The target is a DUF3006 family protein from Oscillospiraceae.

Target sequence: MKTWVIDRFEGEYAVCEGEDGKMKDFAKVWLPSYAKEGDVLKEHDDGSFTVDLHETKARRERTRALFDSLVEK

Starting binder sequence: SEEEEEERAILLLMIIVVESPELRDEAIEQAKKKLKEGSEEAKKQYEEVKKLLEEAERYRKSEDIERLERARKEKEVLKKIDKKLEDWLKKKSQ

Nothing here is measured: every structure and every effect on binding is a model's prediction.

## Mutant 1: L11I+K34L

With L11I+K34L, the binder is predicted to bind better. Binder position 11 makes no lasting target contact with either side chain. K34L, in helix 2, gives up a hydrogen bond to the backbone of target L70, while elsewhere binder E22 gains a salt bridge to target R60. The mutated residues' own contacts do not explain the gain. This mutant becomes the parent.

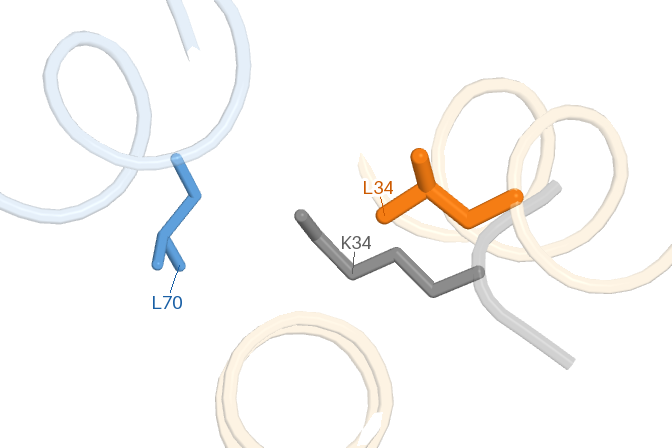
K34L beside target L70, with the old side chain in gray, the new one in orange and the target in blue. Only one of the repeated predictions is pictured each time, with dashes for its possible hydrogen bonds; the description keeps to bonds found in a majority of the models.

## Mutant 2: R72V+E74R

Between the parent and R72V+E74R, the parent is by far the better predicted binder. The mutant cannot be placed reliably on the target. In the parent's helix 4, R72 rests against target M23 and E74 forms a salt bridge with target R8. Arginine at 74 would face another positive charge, a plausible cause, though R72V may contribute.

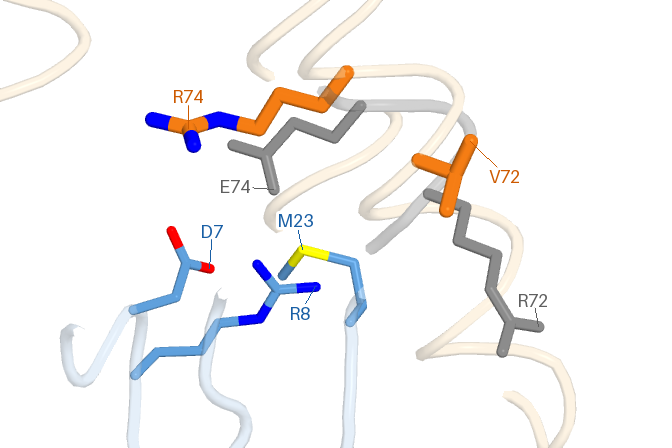
E74R and R72V, overlaid on the parent's pose, with target D7, R8 and M23.

## Mutant 3: E22K+R60N

E22K+R60N is a large predicted regression, with no dependable binding geometry. Binder E22, in the loop after helix 1, loses the negative charge that pairs with target R60. Binder R60, in helix 3, lies near the like-charged target R8, so any relief from making it neutral appears to be outweighed.

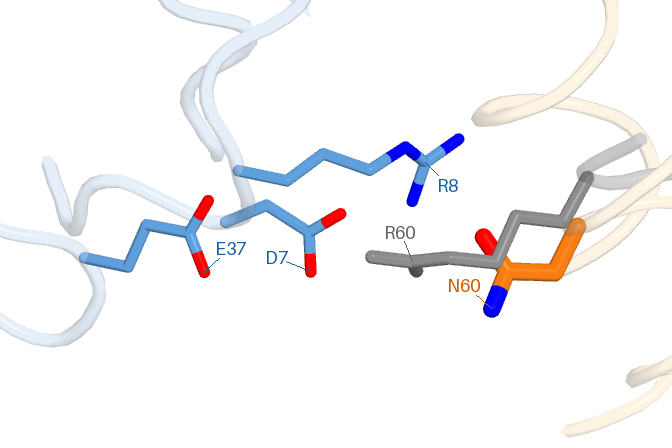
R60N with target D7, R8 and E37.

## Mutant 4: A27L+K75N

With A27L+K75N, predicted binding ends up much worse, and the binder's placement is uncertain. The parent's small A27 sits against target F67, where leucine may not fit. Asparagine at binder position 75 cannot keep the salt bridge to target E17. Either change could be responsible.

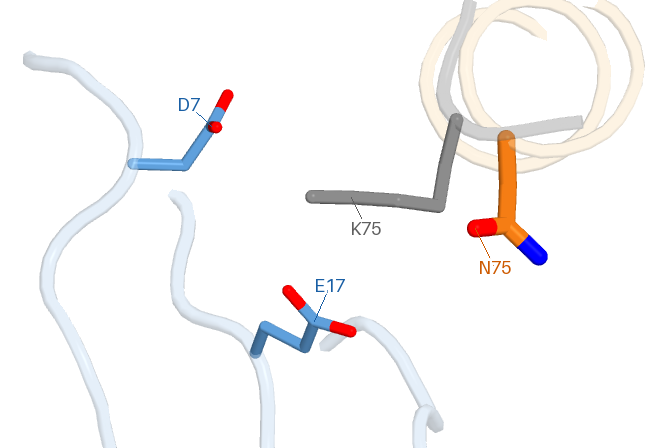
K75N, overlaid on the parent's pose, with target D7 and E17.

## Mutant 5: L12Q

Of the parent and L12Q, neither is predicted to be the better binder. Glutamine in helix 1 leans on target L70 just as leucine does, suggesting that this contact does not need a fully nonpolar side chain. The parent is kept.

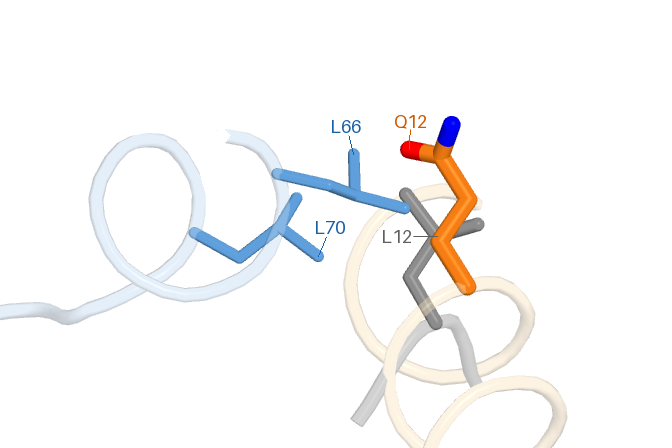
L12Q with target L66 and L70.

## Mutant 6: Q30L+E74K

Q30L+E74K marks a steep fall in predicted binding and yields no trustworthy complex. The parent's Q30 touches target V71, a nonpolar neighbor that should in principle suit leucine. E74K again turns the binder's partner for target R8 positive. Repulsion would fit both this mutant and mutant 2, although neither isolates position 74.

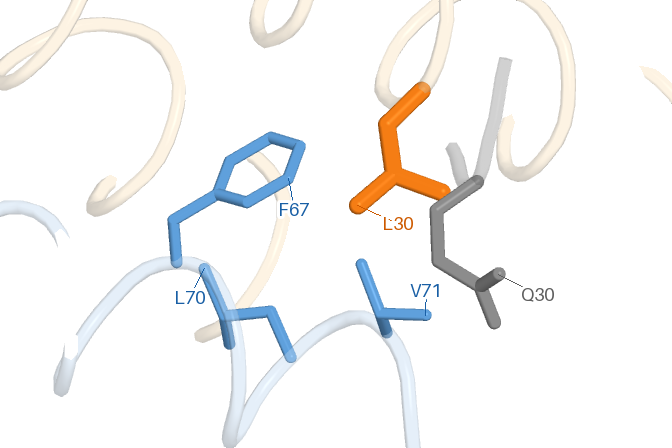
Q30L with target F67, L70 and V71.

## Mutant 7: D82A+K83E

D82A+K83E leaves the binder with better predicted binding. Neither helix 4 position holds a target contact before or after, so the effect is presumably indirect. Binder E19 gains a backbone hydrogen bond to target R59, binder P21 meets target D7, and binder R24 forms a salt bridge with that aspartate. Binder E22 now pairs with target R59 instead of R60. Both mutations are carried forward.

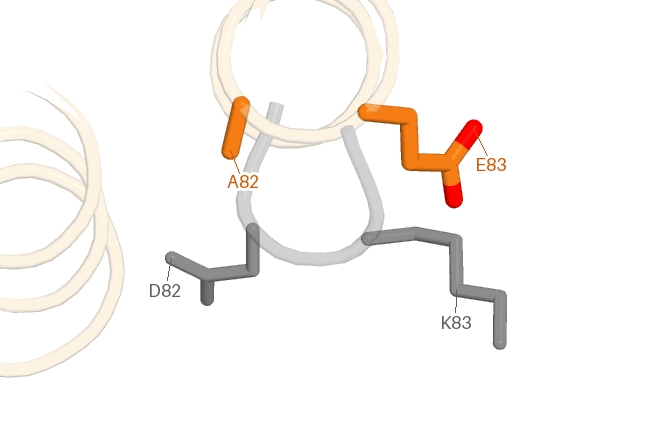
D82A and K83E, with no target residue near enough to draw.

## Mutant 8: S20T+E26Q

The model favors neither the parent nor S20T+E26Q. Binder S20 only grazes target R59 and T63, whereas threonine settles against T63. Binder Q26 stays on target F67 but loses the glutamate's salt bridge to target R64. The changes may offset each other, or both may matter little. Neither is retained.

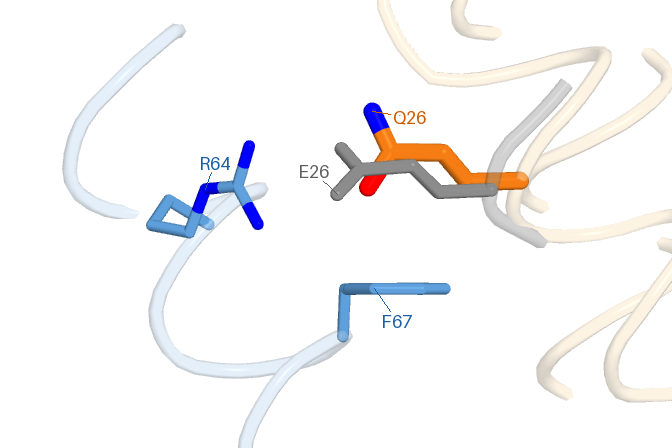
E26Q with target R64 and F67.

## Mutant 9: E22S+A27R

E22S+A27R is predicted to be a major step back, and its position on the target is unresolved. Serine cannot replace binder E22's salt bridge to target R59, and arginine puts a long, charged chain where binder A27 meets target F67. Lost charge pairing and crowding are both plausible, echoing mutants 3 and 4.

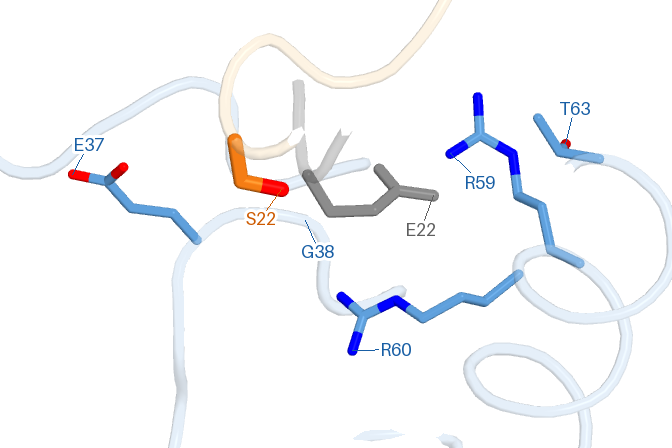
E22S with target E37, G38, R59, R60 and T63.

## Mutant 10: A9V+A71W

With A9V+A71W, the binder is expected to bind far worse. Valine keeps binder A9's contact with target L70. Binder A71 touches only target M23, whereas tryptophan spreads across D7, R8, V15, E17 and M23 and hydrogen-bonds to D7. The added contacts do not explain the loss. The ring may crowd charged groups that prefer water or ionic partners, but A9V cannot be excluded.

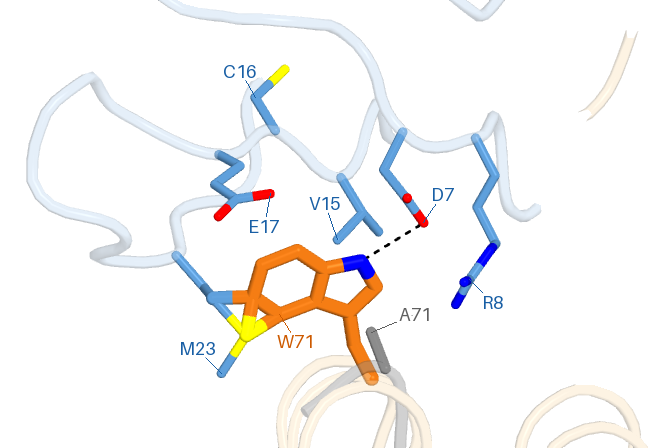
A71W with target D7, R8, V15, C16, E17 and M23.

## Mutant 11: P21T+E22D

Of the parent and P21T+E22D, the parent is the stronger predicted binder. Both loop residues disengage: position 21 from target D7, and position 22 from target R59 and R60. The nearby bonds made by binder E19 and R24 also disappear. Aspartate preserves the charge, so the loop probably depends on glutamate's reach, proline's rigidity or both.

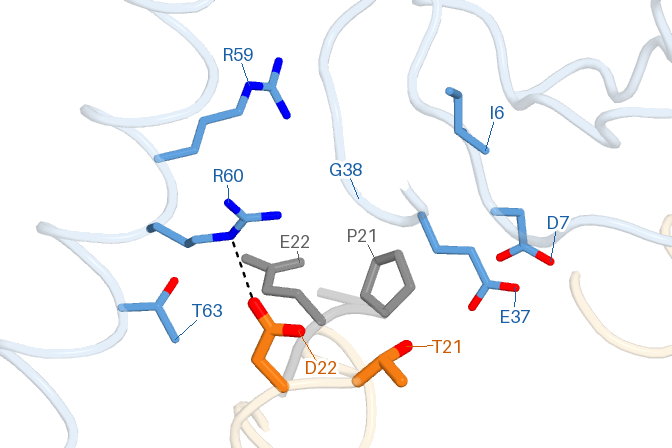
E22D and P21T with target D7, R59, R60, T63 and nearby residues.

## Mutant 12: E2L+R60W

E2L+R60W is a predicted regression. Binder position 2 stays clear of the target. Tryptophan at binder position 60 lies against target R8 and removes a like-charge pairing, but another appears between binder E74 and target D7. As in mutant 3, replacing this arginine brings no evident benefit.

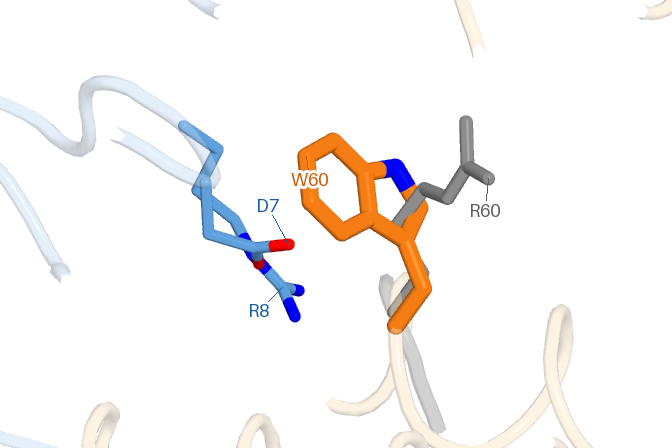
R60W with target D7 and R8.

## Mutant 13: L68I+K75H

With L68I+K75H, modelled binding ends up weaker. Isoleucine keeps binder L68's contacts with target M23 and K24 and adds D25. Binder K75's salt bridges to target D7 and E17 give way to a hydrogen bond to E17. Histidine is shorter and mostly neutral, making lost charge pairing a likely cause, consistent with K75N.

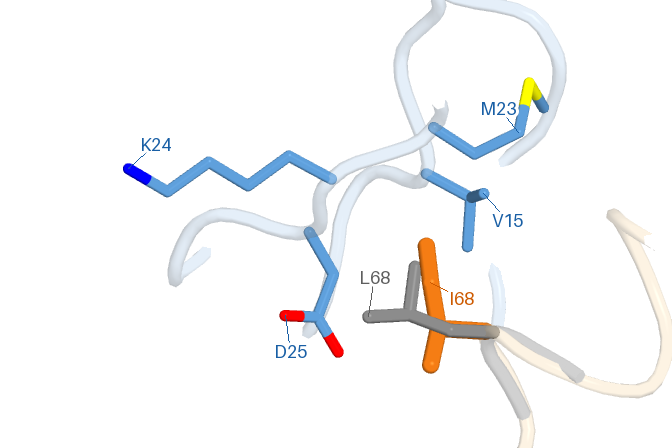
L68I with target V15, M23, K24 and D25.

## Mutant 14: L68T

Between the parent and L68T, the better predicted binder is the mutant. Threonine touches target M23, K24 and D25, as isoleucine does, and its small, polar side chain may suit this partly charged strand better than leucine. Elsewhere, binder P21 reaches target V5, and binder K75 lies against target E17 while losing its bridge to D7. L68T is carried forward.

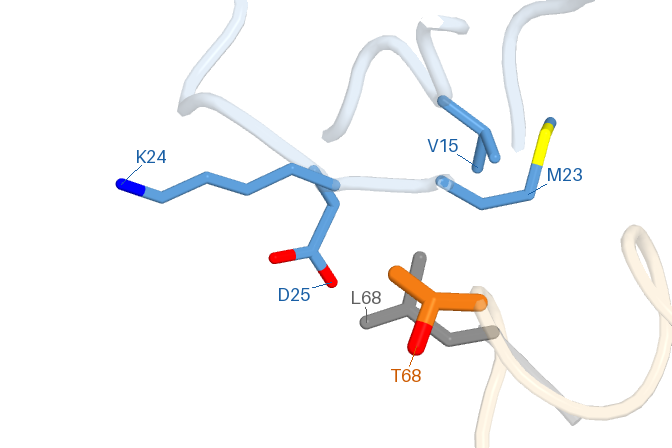
L68T with target V15, M23, K24 and D25.

## Mutant 15: L12I+S20Y

L12I+S20Y represents a large decline in computed binding. Binder I12 contacts target L66 as well as L70, and binder Y20 presses against target R59 and T63, while binder E22 loses touch with target R60. Since threonine at 20 is tolerated in mutant 8, tyrosine may be too bulky for the loop, though L12I is not tested alone.

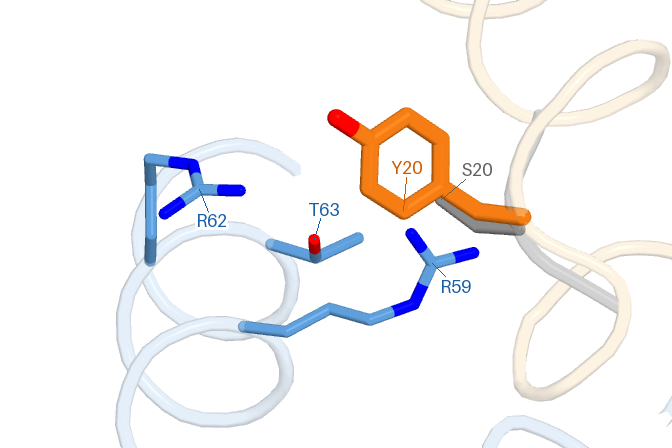
S20Y with target R59, R62 and T63.

## Mutant 16: L34K+L89V

With L34K+L89V, the binder's predicted binding improves. The restored lysine regains its hydrogen bond to the backbone of target L70, and binder P21 picks up target G38 as binder E22 leaves it. Binder position 89 makes no lasting contact either way. The bond may help, but mutant 1 improves while losing it, so the credit is uncertain. Both mutations are kept.

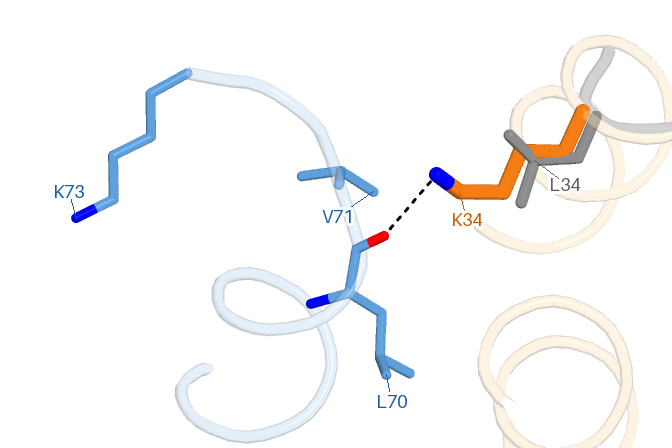
L34K with target L70, V71 and K73.

## Final design

Mutant 16 is the best overall, with a confidently modelled interface and far better predicted binding than the start. Its net mutations are L11I+L68T+D82A+K83E+L89V, of which only L68T touches the target.

Final binder sequence: SEEEEEERAIILLMIIVVESPELRDEAIEQAKKKLKEGSEEAKKQYEEVKKLLEEAERYRKSEDIERTERARKEKEVLKKIAEKLEDWVKKKSQ

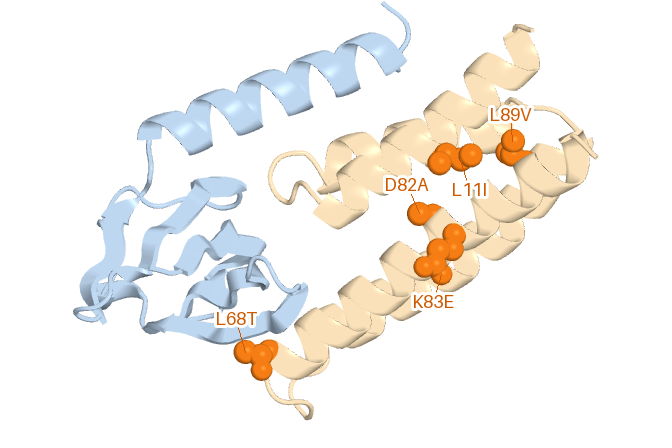
The final complex, with the target in pale blue, the binder in pale orange and side chains that differ from the start as orange spheres.

The predictions favor nonpolar cover for the target's helical L66, F67 and L70, supplied by binder A9, L12, L13, I16, L23 and A27, with glutamine tolerated at 12. Beside this patch, they favor a loop with P21 against target V5, D7 and G38, and a glutamate at 22 reaching target R59.

The target's strands appear to want complementary charges: binder E74 for target R8, K75 for D7 and E17, R24 for D7, R67 for D25, and R70 for E10, although the three arginines are never varied. A small, polar threonine is preferred to leucine at binder position 68.

The changes to avoid, all inferred from paired mutations, are bulky side chains at binder positions 20, 27 and 71, a positive charge at 74, and replacement of E22 or K75. Extra contacts alone do not ensure better predicted binding.